# Antibody substitutions at a helix and loop of Stage V sporulation protein G

A helical glutamate, touched by both chains of the starting antibody Fv, marks this site on Stage V sporulation protein G from Clostridia. Every structure and binding effect described here comes from a prediction model and is a presumably sensible estimate, not a measurement.

Target: MATLDIRITSMYPPGSQGGTRAYASATIDGCFAVRGIKVVEGGKDGLFVSMPSRKNQDGYKEVCFPVTAEFREQLYSGVLNAYHQALTMAQAPAAPQQAAPEQEATGQQMAGM

Starting design: VH: QVQLQESGPGLVKPSETLSLTCTVSGFSIRDHGWHWVRQAPGKGLEWLGVIYVNGKSGYNTPFTSRLTISVDTSKNQFSLKLSSVTAADTAVYYCARLSYFPFDHWGQGTLVTVSS VL: EIVLTQSPDFQSVTPKEKVTITCRASQSVGYLLHWYQQKPDQSPKLLIKHITQLESGIPSRFSGSGSGTDFTLTINSLEAEDAATYYCQQSSYPSSTFGQGTKLEIK

Backbone model:
């Protein structure tokens, strides 16, 4: 079983970034980092995790992703729980800075939790 | 369409091993976690454990010394063995698939009675 | 260990009335809380996933709400066919836990 350190790097109010609610990073076993993981609202499908993707001729393809069901469940539950925890801790009505400031096209930083 | 079906003996003697198999059709067992849940007569649902095709498993704490869950990918099946059974293990046993965290498919359940 | 405690254990209800069932977790369970309906001699049936998301084919009179440790299943305008036992379930990896169940009967 892998050791995961998951951090929410930015959060967005509903509707401000389409379906995207947050970005996250995961450090696996203290030695490999994945950035650009998204928490996405899919309407009647609820919240889901979208792995980093790159656009090519056929649309978007994930550039990294879990290859076993066990690790996918570990990673995705960890990301969703980190998002919920960040929401619970940071529910102050102060405008999320990450939603207002301009952000890098390919990366986002958590404006605070 | 994903379907799960439990099979195995309906009667097991005390101190022996309860053995059940879940046959999965309409979907490959190589994806998802595959679970066993039981329900004693008149009682609530009790999660037993999970198996993944990579052989990793997780068991509910009271069962860690008695429970083994295994998978046979060639038959698209997963199985439960519960050793040293007593009357307290009498229950309906369900197999279930976890998909993006709820159990979205359940078997019909099979009653196993532990009696002399 | 996460314990889910439902309330009430049993409720006798009149058709067309609103019914609420609560599920309280011993610690926060995030978004991974789900509700099931089980009728006598049947397998459990998924009603609501991820706190609020109605499963396909489930009547809109069912809804879910809550956050943190307190969650509610609501049935607006109860129908006779809704007589069943209802369970909440958390599914945070690697384990899963069910509430003890709430039985609804029709008066």

Numbering is sequential along each chain. Antibody residues are labelled heavy or light, and unlabelled residues, such as that glutamate, E73, belong to the target. Each mutant is made from and compared with the incumbent, the best design so far.

## Light Y31H

Histidine replaces light Y31, which rests against L47 and H84. The predicted effect is negative, and the mutant cannot be placed reliably on the target. The smaller, more polar ring may cover this patch poorly.

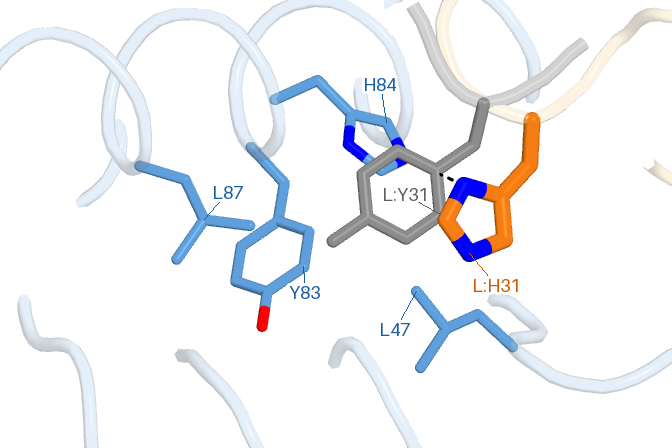
Light Y31H near L47, Y83 and H84, with the old side chain gray, the new one orange and target residues blue. Only one of the repeated predictions is pictured each time, with dashes for its possible hydrogen bonds; a bond that most other predictions lack is treated as absent in the text.

## Light Y93F

This substitution removes the hydroxyl of light Y93, which contacts M1, E70, E73 and Q74 and hydrogen-bonds to E70. The predicted effect is positive, making this mutant the incumbent. Phenylalanine keeps the packing without the bond, suggesting that the hydroxyl costs more to withdraw from water than it returns.

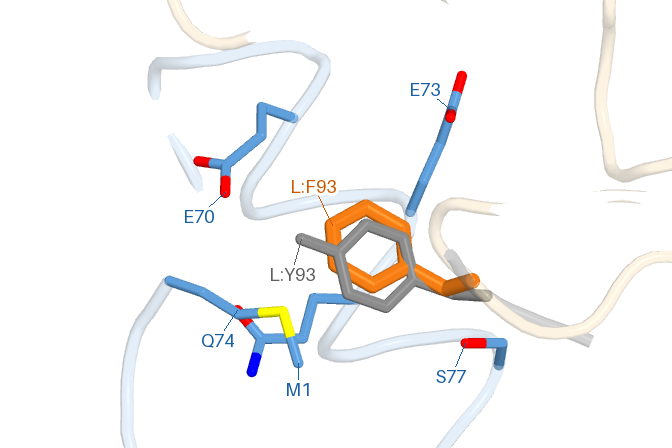
Light Y93F among M1, E70, E73 and Q74.

## Light S91Y

Light S91, which has no steady target contact, becomes tyrosine. With a strongly positive predicted effect, this mutant takes over as incumbent. The ring reaches S77 and probably fills space beside the helix that serine leaves empty.

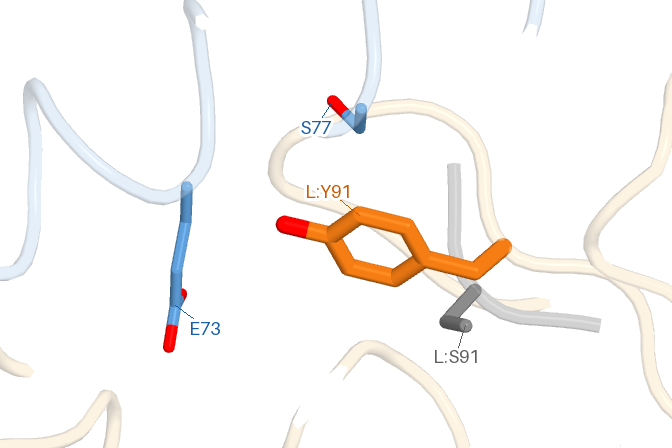
Light S91Y beside E73 and S77.

## Heavy V53G+N54T

Heavy V53 makes no lasting contact, while heavy N54 grazes T68 and E70. Changing them to glycine and threonine is predicted to be neutral, so the incumbent stands. Threonine packs against both target residues and hydrogen-bonds to E70, and light Y91 gains a bond to E73, yet these contacts bring no evident advantage.

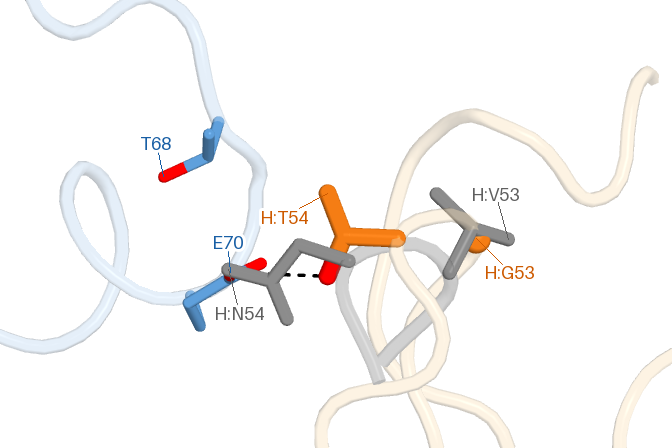
Heavy V53G+N54T with T68 and E70.

## Heavy F101I + light F93W

Isoleucine replaces heavy F101, which lies across E73, Y76, S77 and L80, and tryptophan replaces light F93 against M1, E70, E73 and Q74. Here the predicted effect is strongly negative. Tryptophan retains its partners, but isoleucine only brushes D45 and F48. Heavy Y100 loses F48 and its bond to the V49 backbone, and heavy G33 loses its backbone bond to E73. Losing the heavy-chain ring may unseat CDR-H3, although neither substitution is tested alone.

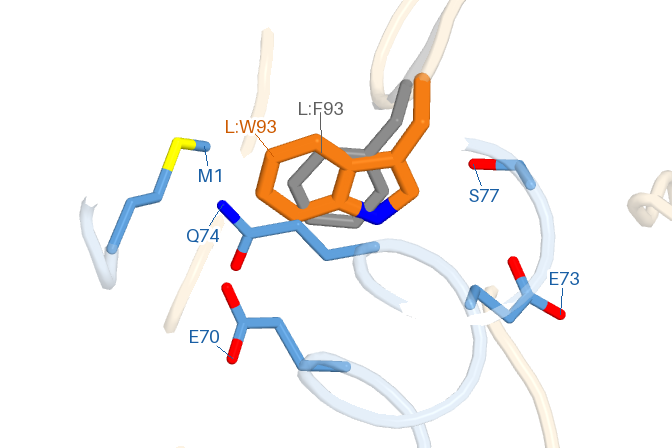
Light F93W among M1, E70, E73 and Q74.

## Heavy V53G

Heavy V53, lacking a steady target partner, now becomes glycine on its own. The prediction is essentially unchanged. Glycine is equally disengaged, light Y91 gains a hydrogen bond to E73, and heavy Y52 stops packing on that glutamate. The valine appears to contribute little.

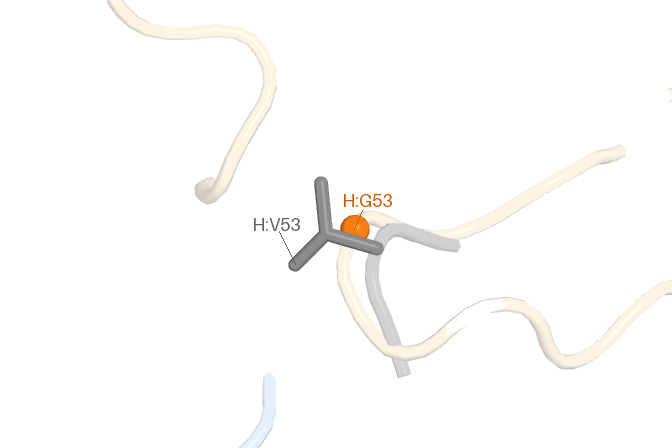
Heavy V53G, with no target residue close enough to draw.

## Light I51A+Q53H

Alanine replaces light I51, which skims H84, and histidine replaces light Q53, which lightly touches G43 through G46. The pair has a positive predicted effect and joins the incumbent. Alanine makes no steady contact, while histidine settles against D45 and G46. Heavy Y100 gains D45 and a bond to the L47 backbone, and heavy L98 reaches E73. In exchange, light Y31 loses its own bond to that backbone, and both it and heavy F101 leave L80. A closer fit to the D45 loop may explain the gain, which cannot be assigned to either substitution.

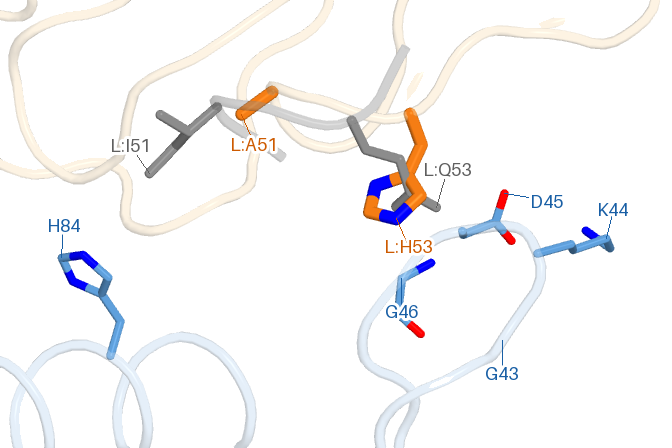
Light I51A+Q53H with G43, K44, D45, G46 and H84.

## Heavy N54T + light S92N

Heavy N54, now hydrogen-bonded to E70, becomes threonine, and light S92, without a steady contact, becomes asparagine. The predicted effect is neutral. Threonine trades the bond for packing on T68, perhaps an even exchange, and the new asparagine finds no partner.

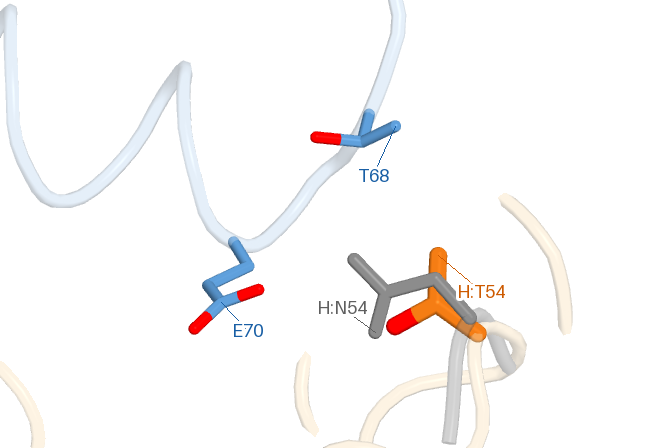
Heavy N54T beside T68 and E70.

## Heavy Y100W + light K49S

Heavy Y100 contacts D45, F48 and Y76 and hydrogen-bonds to the L47 and V49 backbones, while the framework residue light K49 forms a salt bridge with D45. Substituting tryptophan and serine gives a negative predicted effect. Tryptophan keeps only Y76, serine has no steady contact, and light H50 also releases D45. A looser hold on the loop is the likely cause, with each substitution's share unknown.

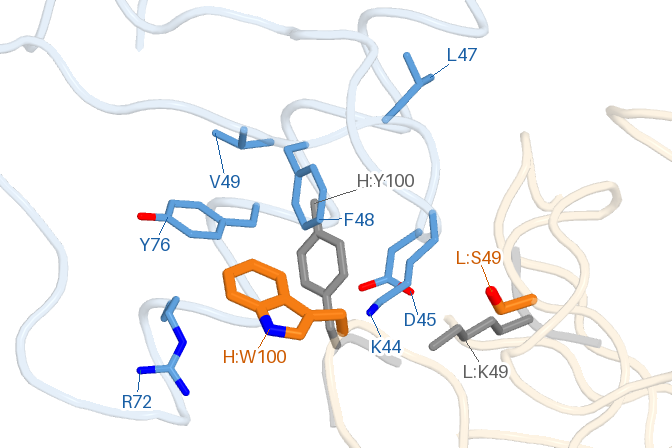
Heavy Y100W + light K49S near D45, L47, F48, V49 and Y76.

## Heavy Y52A + light Y31M

Alanine replaces heavy Y52, which covers A69, E70 and E73 and hydrogen-bonds to E73. Methionine replaces light Y31 against L47, Y83 and H84. The effect is predicted to be strongly negative, and no dependable binding geometry emerges. Stripping rings from both ends of the helix presumably removes too much support, though their roles are not separated here.

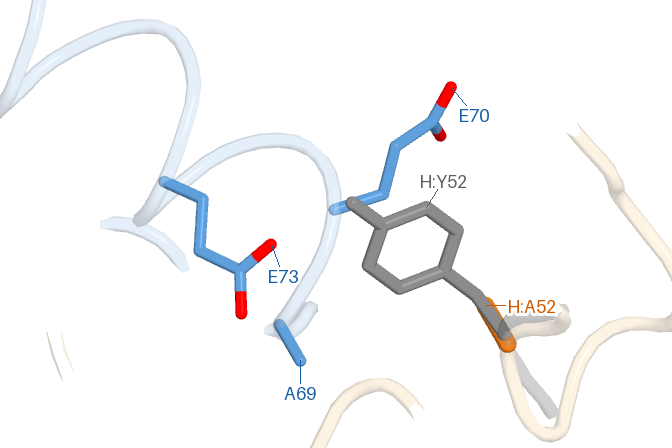
Heavy Y52A laid onto the earlier design's pose, beside A69, E70 and E73.

## Heavy Y100F

Heavy Y100, packed against D45, F48 and Y76 and bonded to the L47 and V49 backbones, loses its hydroxyl. The predicted effect is negligible. Phenylalanine preserves the packing and adds L80, while those bonds disappear along with the one from light H50 to the D45 backbone. The ring seems to matter more than its hydroxyl.

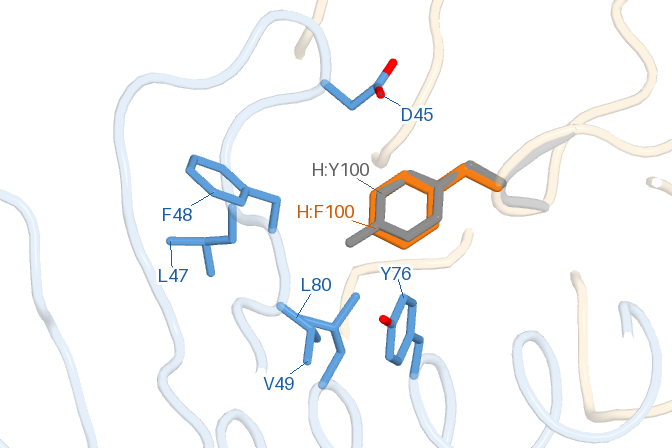
Heavy Y100F among D45, F48, Y76 and L80.

## Heavy Y52Q

Glutamine takes the place of heavy Y52 against A69, E70 and E73. A strongly negative predicted effect follows, with the complex left uncertain. Glutamine can donate hydrogen bonds, but probably cannot replace the broad, rigid face of tyrosine.

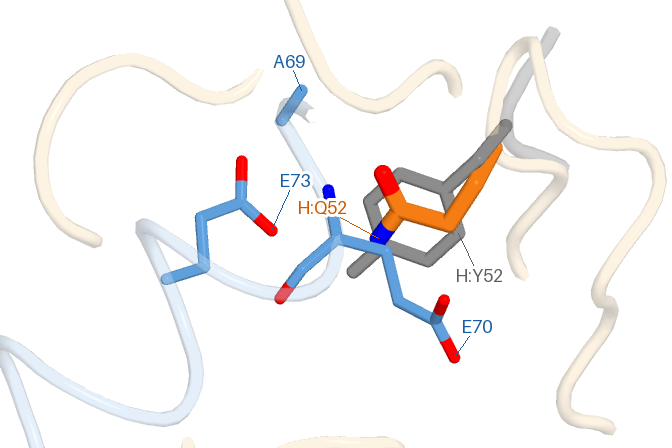
Heavy Y52Q superimposed on the earlier design's pose, near A69, E70 and E73.

## Light G30I

Light G30, in marginal contact with N81 and H84, becomes isoleucine. The predicted effect is negative. Isoleucine packs on H84 and Q85, and heavy F101 and light Y31 regain L80. However, light Y31 loses Y83, and hydrogen bonds from light S67 to H84 and from heavy Y100 to the L47 backbone vanish. The added bulk may displace better contacts.

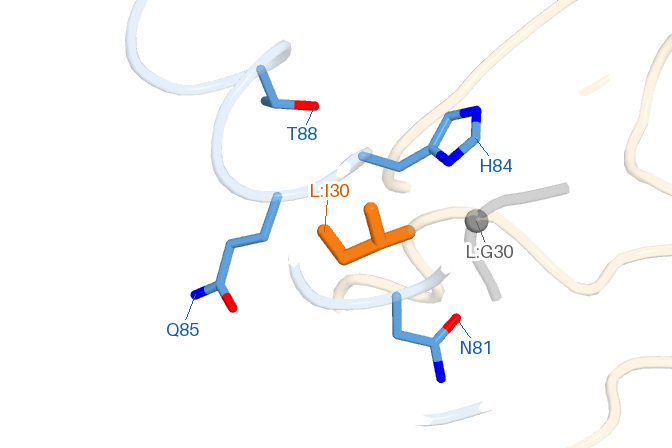
Light G30I near N81, H84 and Q85.

## Heavy Y52D

Aspartate replaces heavy Y52, the ring over A69, E70 and E73. Its predicted effect is strongly negative, and no trustworthy pose results. Besides removing the ring, it would put a negative charge near two glutamates, probably adding repulsion.

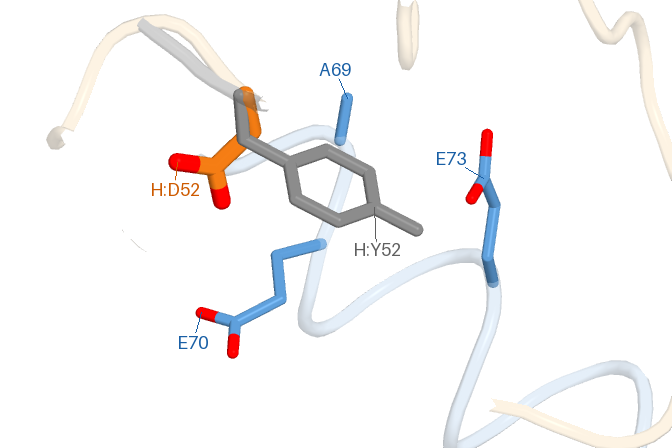
Heavy Y52D laid onto the earlier design's pose, with A69, E70 and E73.

## Heavy N54T

Heavy N54, hydrogen-bonded to E70, becomes threonine with no accompanying substitution. The predicted effect is neutral. Packing on T68 again replaces the bond, suggesting that either small polar residue serves.

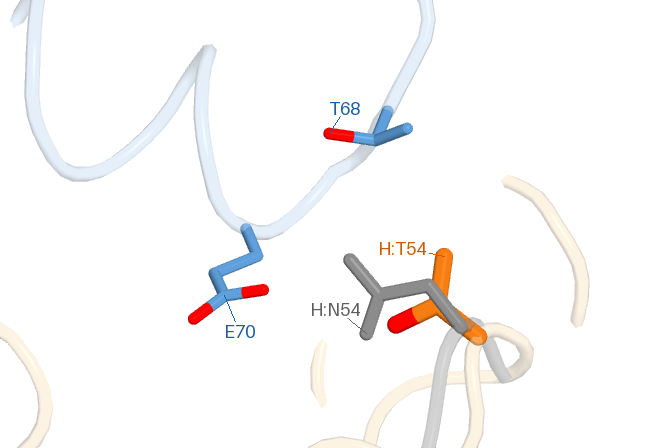
Heavy N54T with T68 and E70.

## Light G30N+Y31H

Light G30 grazes N81 and H84, and light Y31 lies against L47, Y83 and H84. For asparagine and histidine in their places, the predicted effect is negative. Asparagine contacts N81 and H84 and hydrogen-bonds to N81, while histidine bonds to H84 but abandons L47 and Y83. Heavy Y100 gains L80 but loses its V49 bond, and light H50 leaves D45. As with light Y31H alone, reduced nonpolar coverage is a plausible cause.

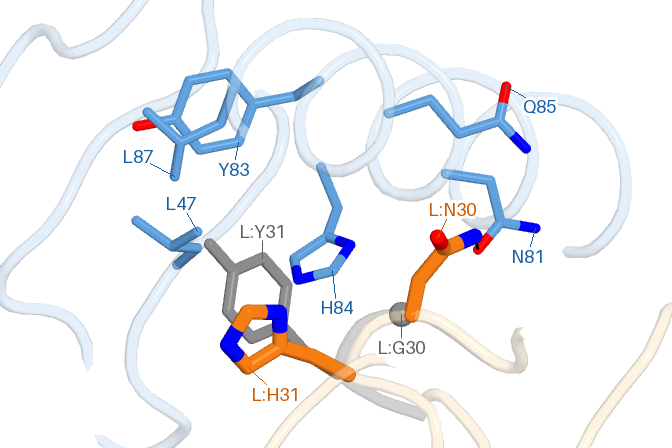
Light G30N+Y31H near L47, N81, Y83 and H84.

## Light S28G

Glycine replaces light S28, which just reaches H84. Predicted binding is about the same. Glycine makes no steady contact, so that peripheral touch appears dispensable.

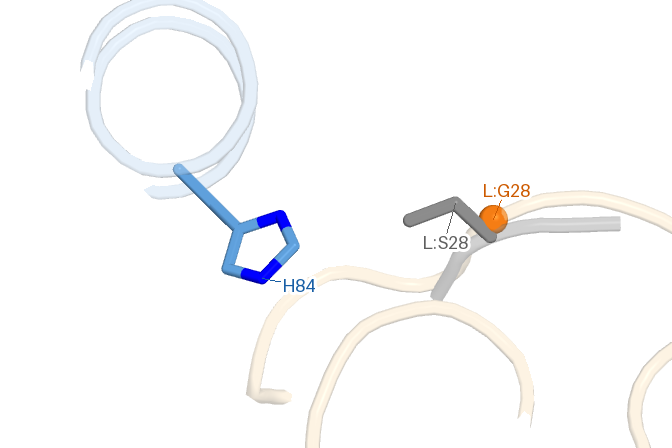
Light S28G beside H84.

## Light Y31W

Light Y31, against L47, Y83 and H84, is enlarged to tryptophan. The predicted effect is neutral, and the incumbent stays. Tryptophan keeps those partners and adds L87, and light H53 gains K44, but light H50 loses its hold on D45. These changes may cancel.

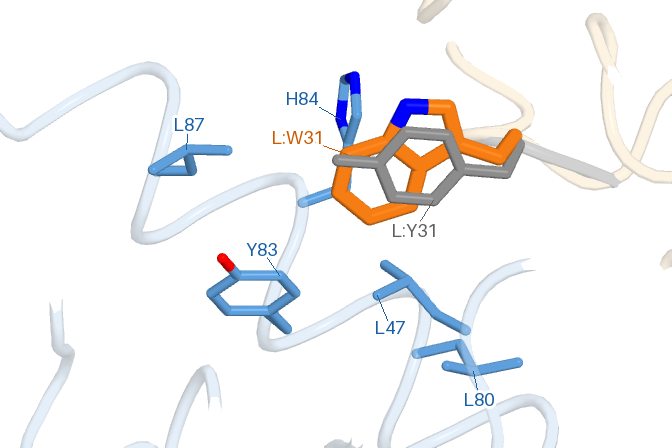
Light Y31W among L47, Y83, H84 and L87.

## Light I51A+Q53H+S91Y+Y93F

The best design overall carries these four light-chain substitutions, and their combined predicted effect relative to the start is strongly positive.

Final design: VH: QVQLQESGPGLVKPSETLSLTCTVSGFSIRDHGWHWVRQAPGKGLEWLGVIYVNGKSGYNTPFTSRLTISVDTSKNQFSLKLSSVTAADTAVYYCARLSYFPFDHWGQGTLVTVSS VL: EIVLTQSPDFQSVTPKEKVTITCRASQSVGYLLHWYQQKPDQSPKLLIKHATHLESGIPSRFSGSGSGTDFTLTINSLEAEDAATYYCQQYSFPSSTFGQGTKLEIK

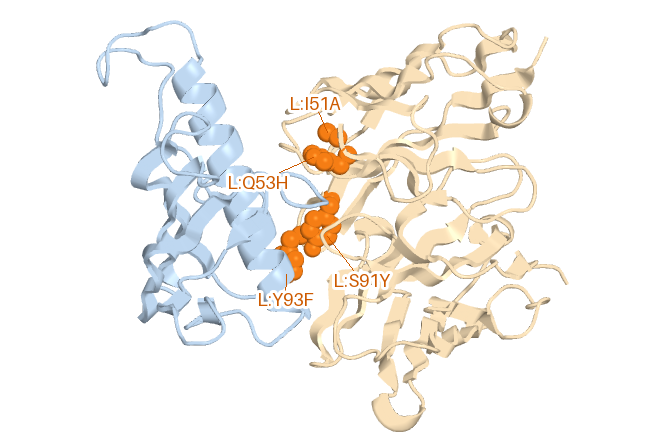
The final complex, with the target pale blue, the binder pale orange and side chains that differ from the start as orange spheres.

The predictions favor aromatic side chains along the target helix: tyrosine at heavy 52 and light 91, both hydrogen-bonded to E73, and phenylalanine at light 93. Phenylalanine at heavy 101 also seems worth keeping, though the evidence comes from a double mutant. Heavy 100 accepts tyrosine or phenylalanine against F48 and Y76, and light 31 suits tyrosine or tryptophan against L47, Y83 and H84. At the D45 loop, the favored arrangement is lysine at light 49 with histidines at light 50 and 53, although none is tested individually.

The predictions argue against glutamine or aspartate at heavy 52, histidine at light 31, a bulky branched residue at light 30, and the pairing of heavy Y100W with light K49S. Heavy 53 and 54 and light 28 and 92 tolerate the substitutions tried. Across this site, well-fitted rings are expected to do more for binding than additional hydrogen bonds.